Side-chain swaps in an antibody Fv against a DUF600 family protein

The target is a DUF600 family protein from Gammaproteobacteria: MSDQALYQKIGQLLVDAGPSNAREIVVRAELFSEGDGGKYEFDYIDNGGVLDWFTPDGRAVGDLTELLVQLRDYFLINDLTAGKGAWSGCEISLAVDKMKLGIKFNYDE

The starting antibody Fv is: VH: EVQLVQSGAEVKKPGSSVKVSCKASGGISILYNYSWVRQAPGQGLEWMGVIYRLIGKANYAQKFQGRVTITADESTSTAYMELSSLRSEDTAVYYCARDGIFPDEADSWGQGTLVTVSS VL: NFMLTQPHSVSESPGKTVTISCTRSSGSIRSSYVQWYQQRPGSAPTTVIYENSNRPSGVPDRFSGSIDSSSNSASLTISGLKTEDEADYYCQSYDSSLSAYVFGGGTKLTVL

In silico complex, binder last:
Amino acid sequence: MSDQALYQKIGQLLVDAGPSNAREIVVRAELFSEGDGGKYEFDYIDNGGVLDWFTPDGRAVGDLTELLVQLRDYFLINDLTAGKGAWSGCEISLAVDKMKLGIKFNYDE
Amino acid sequence: EVQLVQSGAEVKKPGSSVKVSCKASGGISILYNYSWVRQAPGQGLEWMGVIYRLIGKANYAQKFQGRVTITADESTSTAYMELSSLRSEDTAVYYCARDGIFPDEADSWGQGTLVTVSS
Amino acid sequence: NFMLTQPHSVSESPGKTVTISCTRSSGSIRSSYVQWYQQRPGSAPTTVIYENSNRPSGVPDRFSGSIDSSSNSASLTISGLKTEDEADYYCQSYDSSLSAYVFGGGTKLTVL
């Protein structure tokens, strides 16, 4: 699966899992080394510009973890880590209204 | 920082087409939206359309519907705008622009591409 | 769909403060973020304010942005005017119902 396809699936998952009034969604993820889970914080900005948090159901979190592990494997297979090895976490920013998604990757400090 | 580098100026005849490229330097793998905005001499900025890369679809201003095609090539980090059936009033500088995504990231603009349509 | 209306031109003396308005014709100004672009003659636009009030790195803090629900407008305020601030200024917002970007008509700022 291409990285564009993974980004598209991540975006759709977050739209489906997030509040219906979310204009923006921000996810902070730290993946467990085993790749079987992670530590997550889910925030959103509503249509009125107010920041709040949300908790998606466990199936959505599990599906997100699987997609992020696939993305990490994609980076390793394609030598996209600039010699840093696998990233350990990320921050996802999704603008729901503008249909744009960005991901910043964290490497172990 | 990321820079948007556009293809060079073009001189075109009425009725022909032009395709302008916009390459993002800096090796970004993020699904940014690219807008195309033009500016006729002495005029303001006129939005032409956008490619929404997250869904792989473009949207166009009504004025340009049917004449403009906006695409992106993921492998080269390049967006394209093609305008067909050119007229003299299409003489303008054509800009690509990219939305910022992250809280500390402003929008970015290409340097502009002059397209002159002369009869 | 909505329009963004700006004054055609404004002028002010060096050292003074100017405010450029950007009024949204329908729907709330709060529905989408407002950006402000500066364009000097012969140059591409550059961002001076994004997401209503944020300054990009390198933009002086004498540039500020705000929005006002009661007038349904955004404002770009430039204090301590310098001759280098002489430029065209555009506001920009987003129409989610049309998935379209909306630009104001632009304001020519003259610093006398």

The site combines helical target residues, including Q4, Y7, Q8, G11, Q12, V15, D97 and K98, with strand residues such as R23, M99, K100, L101 and K104. Antibody residues are marked heavy or light and numbered sequentially along each chain; unmarked residues belong to the target. Every structure and binding effect here is computed, not measured.

1. What does light Y33H do in CDR-L1? It is predicted to be harmless but no real help. Histidine trades tyrosine's hydrogen bond to target E24 for one to R23, while backbone bonds rearrange elsewhere. The starting design remains the current lead.

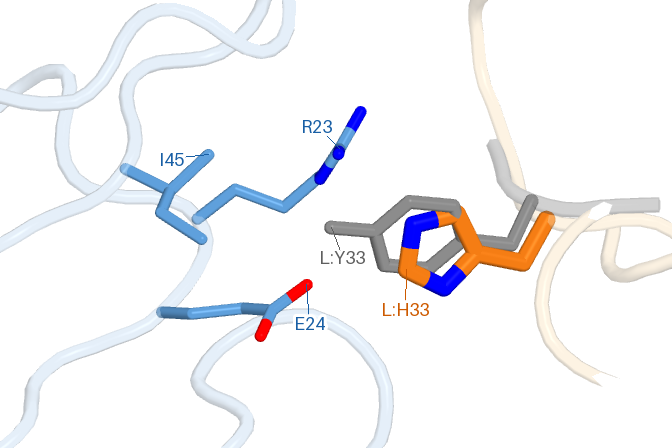
Light Y33H, with the old side chain gray, the new one orange and target R23, E24 and I45 blue. Only one of the repeated predictions is pictured each time, with dashes for its possible hydrogen bonds; the text goes by what most predictions agree on, which may be fewer bonds.

2. How does heavy F102Q + D104Q in CDR-H3 fare alongside light Y33D + Y94Q in CDR-L1 and CDR-L3? Predicted binding is far weaker. Three aromatic side chains disappear, including heavy F102 against the target's S93 and G102 region and light Y94 against D97 and K98. The mutant cannot be placed reliably, so its contacts offer no explanation.

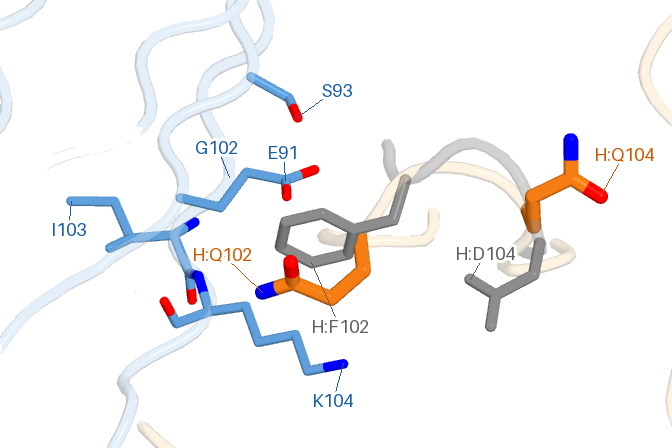
Heavy F102Q + D104Q beside target S93, G102, I103 and K104.

3. What about heavy I30V + I55F in CDR-H1 and CDR-H2, with light P56G in CDR-L2? This mutant is predicted to bind better and becomes the current lead. Heavy I30 has no stable contact, whereas valine rests against Q4, Y7 and Q8, with a backbone hydrogen bond to Q4. Heavy F55 reaches beyond M99 to G11, Q12 and V15. Light position 56 stays off the target. Fuller coverage of the helix probably helps, though the swaps cannot be separated here.

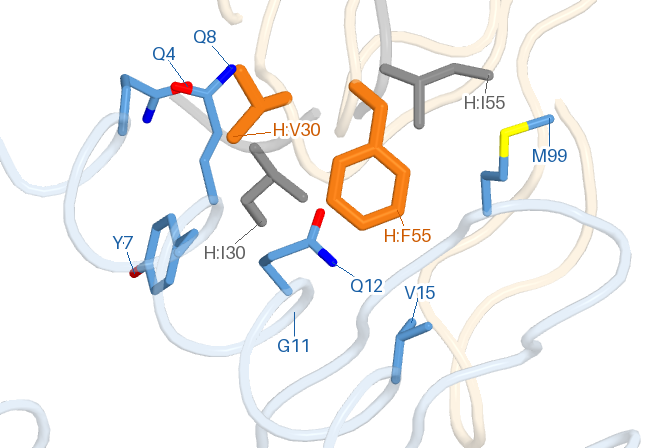
Heavy I30V + I55F near target Q4, Y7, V15 and M99, with the old binder laid onto the new pose.

4. What follows from heavy Y52D + L54V in CDR-H2 with light S31T in CDR-L1? They are expected to reduce affinity greatly. Aspartate gives up tyrosine's packing on K98 and M99, valine leaves M99 and L101 to sit against Y7 and Q8, and threonine loses a backbone bond to R23. Stripping nonpolar cover from M99 is a plausible cost.

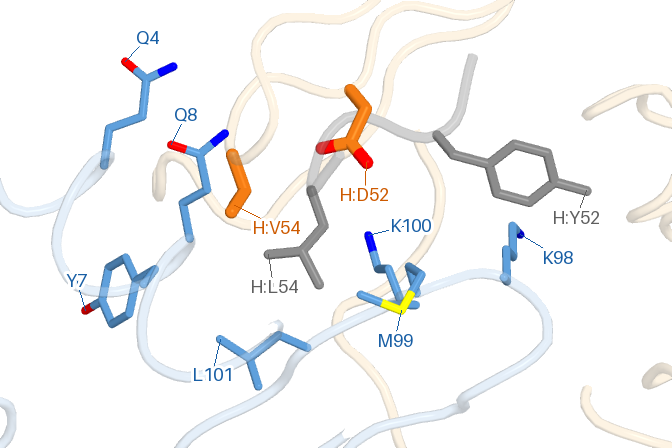
Heavy Y52D + L54V near target Y7, Q8, K98, M99 and L101.

5. How does heavy L31N + F55I + G100A + D104E, spanning all three heavy loops, turn out? It is computed to be highly unfavorable. In the current lead, heavy L31 packs against Y7 and L101, heavy F55 covers the helix, heavy G100 has a backbone bond to K100, and heavy D104 pairs with K104. No dependable pose emerges to show which loss matters.

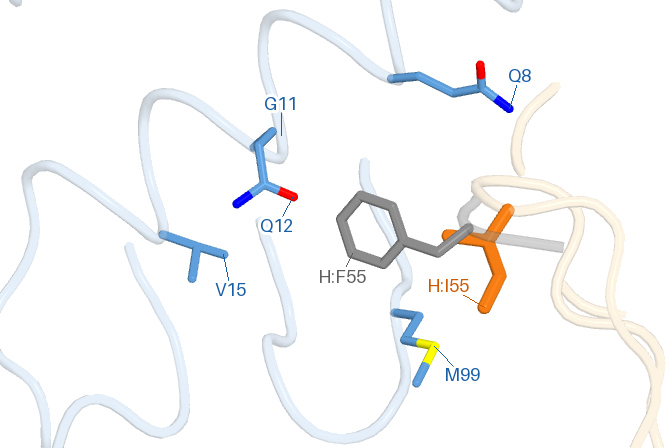
Heavy F55I beside target G11, Q12, V15 and M99.

6. What does heavy F55L do by itself? Predicted binding is weaker. Leucine keeps M99 but loses G11, Q12 and V15. Being hydrophobic seems insufficient here: a broad ring can probably lie over the space left by glycine's missing side chain while still reaching the methionine.

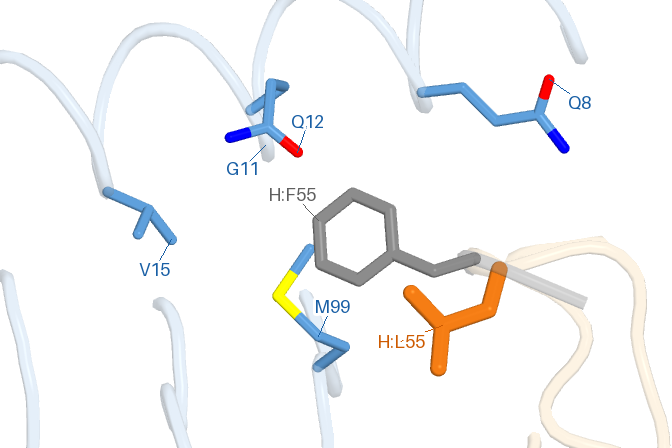
Heavy F55L beside target G11, Q12, V15 and M99.

7. What happens when heavy G56N in CDR-H2 joins light Y33V + V34I + S99K in CDR-L1 and CDR-L3? The set is expected to enhance affinity, and all four swaps enter the current lead. Light K99 gains packing on M99, heavy N56 grazes Q8, light V33 gives up the E24 bond, and light position 34 remains out of contact. Elsewhere, heavy K57 meets M99 and heavy D99 forms a salt bridge with K100. The lysines' long hydrocarbon stems may suit methionine, but no swap is isolated.

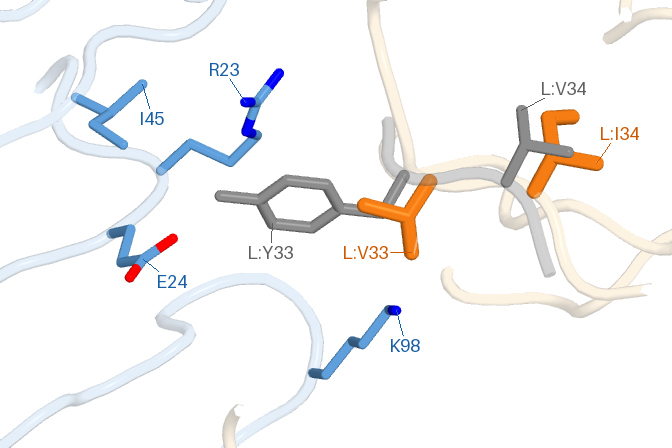
Light Y33V + V34I near target R23, E24 and K98.

8. Where does heavy V30I + F55I + N56V with light K99S take the design? The mutant is predicted to bind much worse. The pose shifts, heavy I30 loses Q8 and the Q4 backbone bond, and heavy I55 retains only M99. Heavy V56 stays peripheral, while light S99 merely brushes M99. Thinner packing on both helix and methionine may explain it.

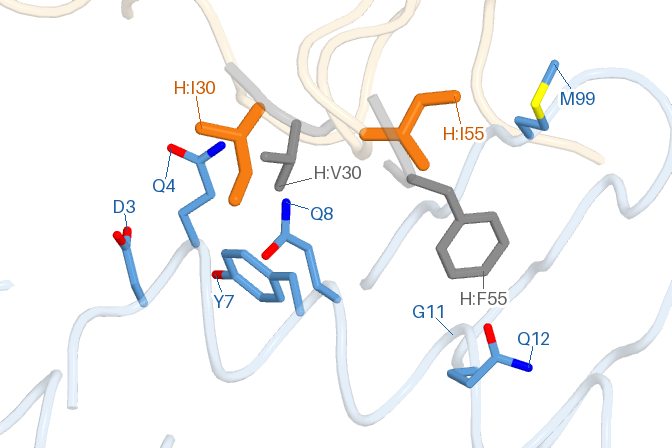
Heavy V30I + F55I near target Q4, Y7, Q8, Q12 and M99.

9. What comes of heavy F102S in CDR-H3? It is predicted to be helpful and is carried into the current lead. Phenylalanine lies against E24, S93, L94, A95 and K100, whereas serine makes no lasting contact, so the contacts do not explain the gain. Perhaps a bulky ring sits awkwardly on this partly charged surface.

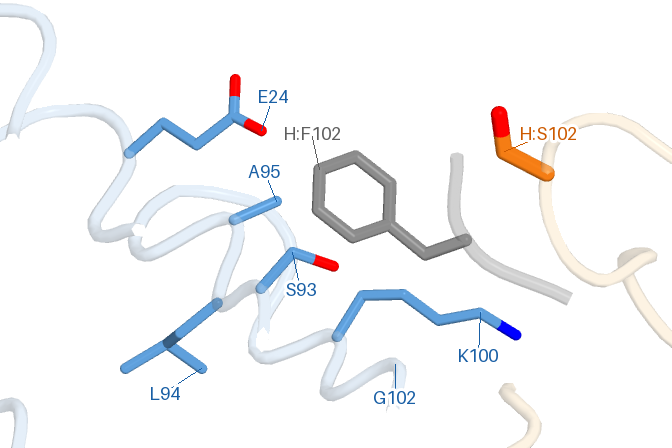
Heavy F102S beside target E24, S93, L94, A95 and K100.

10. How does heavy F55N fare with light S31W + Y94Q? Predicted binding is much weaker. In a shifted pose, heavy N55 loses G11, Q12 and V15, and light Q94 keeps K98 but loses both its packing and its hydrogen bond at D97. Light W31 reaches G48, where serine only skims R23, apparently too little compensation.

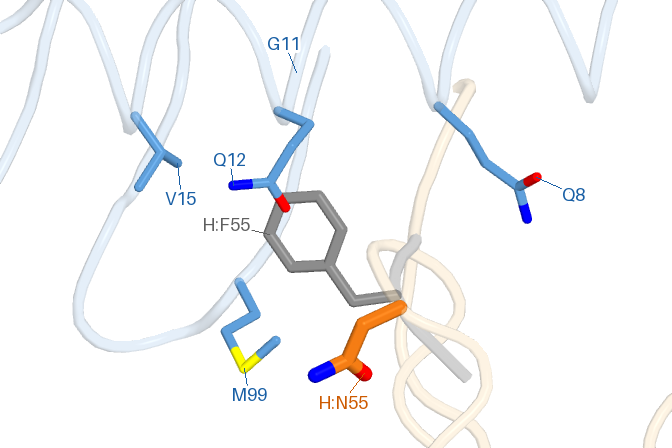
Heavy F55N beside target G11, Q12, V15 and M99.

11. What is the effect of heavy N33W in CDR-H1? It is predicted to be very harmful. Asparagine hydrogen-bonds to the backbone of K98, and with tryptophan no trustworthy pose is found. A large indole probably cannot fit where the small amide makes that bond.

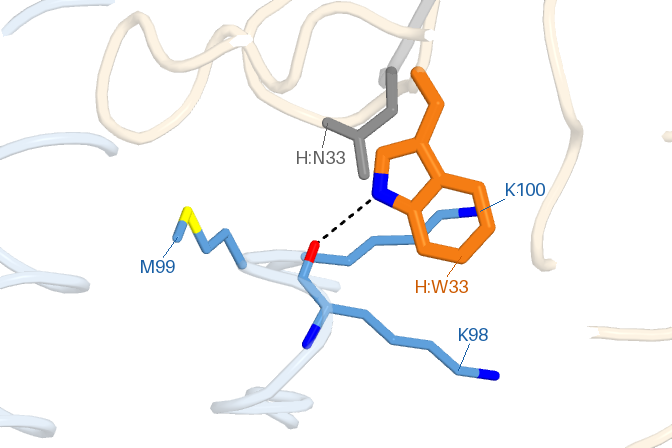
Heavy N33W beside target K98, M99 and K100.

12. And heavy G100P in CDR-H3? This swap is computed to be strongly unfavorable. Glycine's backbone hydrogen bond to K100 disappears, and proline finds no stable contact. Proline lacks a backbone NH and restricts the loop's shape, either of which could matter.

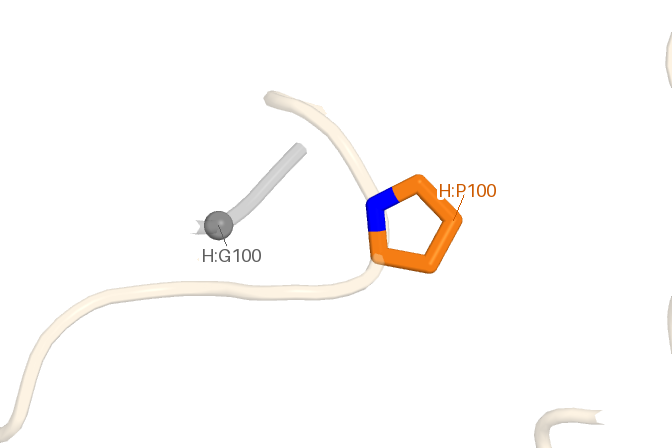
Heavy G100P, with the old binder laid onto the new pose and no target residue near enough to draw.

13. What does heavy V30A + Y52I + L54V do together with light S96T in CDR-L3? The combination is expected to reduce affinity sharply. Heavy A30 loses Q8 and the Q4 bond, heavy I52 loses K98, and heavy V54 trades Q8 and M99 for Y7. Light T96 drops serine's hydrogen bond to D97. The smaller heavy side chains likely underfill the interface, though the blame cannot be divided.

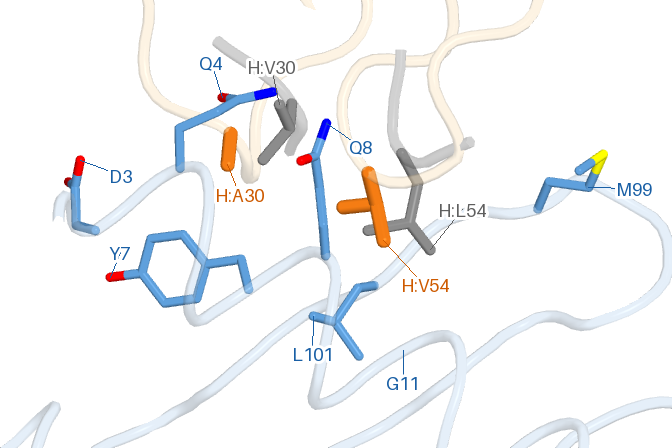
Heavy V30A + L54V near target Q4, Y7, Q8, M99 and L101.

14. What about heavy V30D + P103L in CDR-H1 and CDR-H3, with light S31A + Y101T in CDR-L1 and CDR-L3? This mutant is predicted to bind far worse. Heavy L103 gains packing on S93, A95 and K100, and light A31 gains a backbone bond to R23. However, heavy D30 leaves the helix, and light T101 loses a faint touch on K98. A charge in valine's snug position may outweigh the gains.

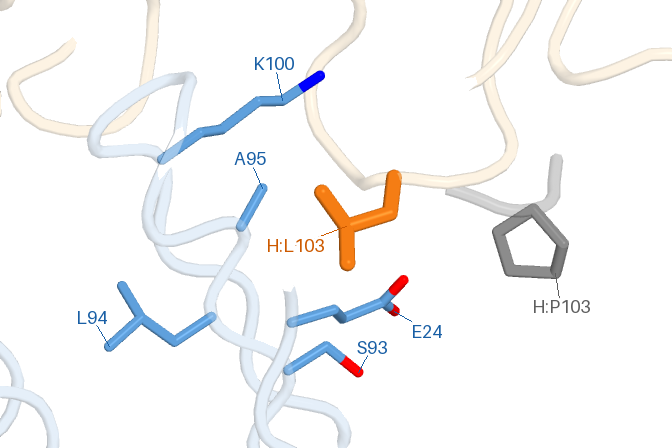
Heavy P103L near target S93, A95 and K100, with the old binder laid onto the new pose.

15. How does heavy S29L in CDR-H1 turn out? It is predicted to be severely harmful. Serine only grazes Q4 and leucine holds no contact, but nearby heavy V30 and heavy L31 lose their backbone bonds to Q4 and K100. This suggests that serine supports the loop's shape.

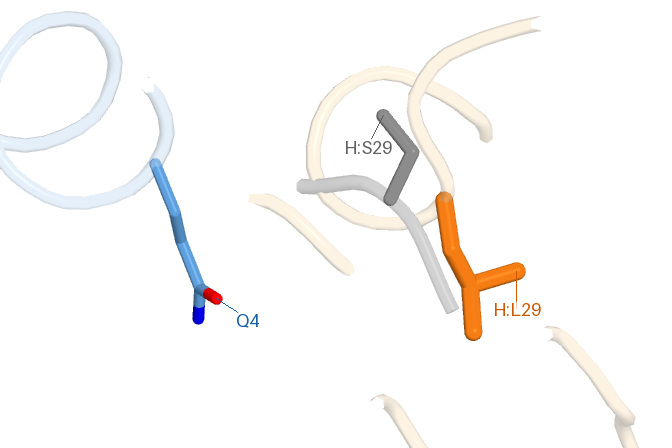
Heavy S29L beside target Q4.

16. What follows from heavy L31I + F55I + K57T across CDR-H1 and CDR-H2? Predicted binding is far weaker. The pose shifts: heavy I31 and heavy V30 bond backbone to backbone with L101, in place of their bonds to K100 and Q4. Heavy I55 keeps only M99, and heavy T57 loses it. The new bonds apparently cannot repay these losses.

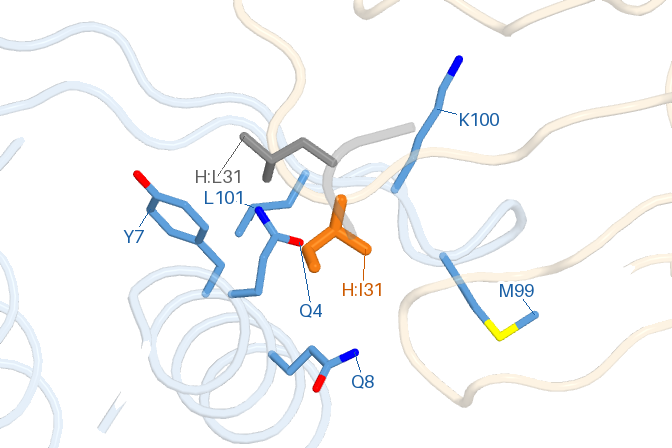
Heavy L31I near target Y7, Q8, K100 and L101.

17. What does heavy V30Y do alone? It is computed to be very unfavorable. Tyrosine keeps packing on Q4 and Y7 and hydrogen-bonds to D3, but loses Q8 and the Q4 bond. Heavy L31 also loses K100 and L101, suggesting that the ring pushes the loop out of place.

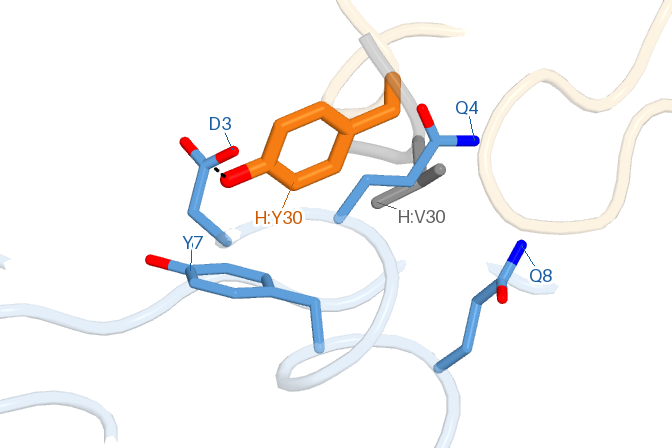
Heavy V30Y beside target D3, Q4, Y7 and Q8.

The best design carries heavy I30V + I55F + G56N + F102S and light Y33V + V34I + P56G + S99K, and is predicted to bind far better than the start: VH: EVQLVQSGAEVKKPGSSVKVSCKASGGISVLYNYSWVRQAPGQGLEWMGVIYRLFNKANYAQKFQGRVTITADESTSTAYMELSSLRSEDTAVYYCARDGISPDEADSWGQGTLVTVSS VL: NFMLTQPHSVSESPGKTVTISCTRSSGSIRSSVIQWYQQRPGSAPTTVIYENSNRGSGVPDRFSGSIDSSSNSASLTISGLKTEDEADYYCQSYDSSLKAYVFGGGTKLTVL

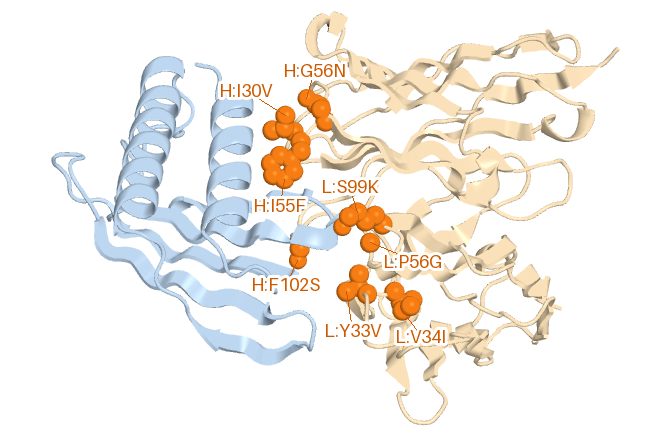
The final complex, with the target pale blue, the binder pale orange and side chains that differ from the start as orange spheres.

What, then, does this target want? The predictions favor close nonpolar packing across the Q4 to V15 helix and onto M99 and L101. That means an aromatic ring at heavy 55, where even leucine falls short, and compact valine at heavy 30. Heavy L31, Y52, L54 and K57 complete this surface, although their support comes only from combined swaps.

Around it, the predictions favor well-placed polar contacts: the small amide of heavy N33 at the K98 backbone, heavy G100 and acidic heavy D99 at K100, and light Y94 and S96 at D97. Serine is preferred at heavy 29 and 102 despite making little or no contact. The predictions argue against bulk at heavy 29, 30 or 33, proline at heavy 100, and new contacts at the rim that come at the expense of the central packing and backbone hydrogen bonds.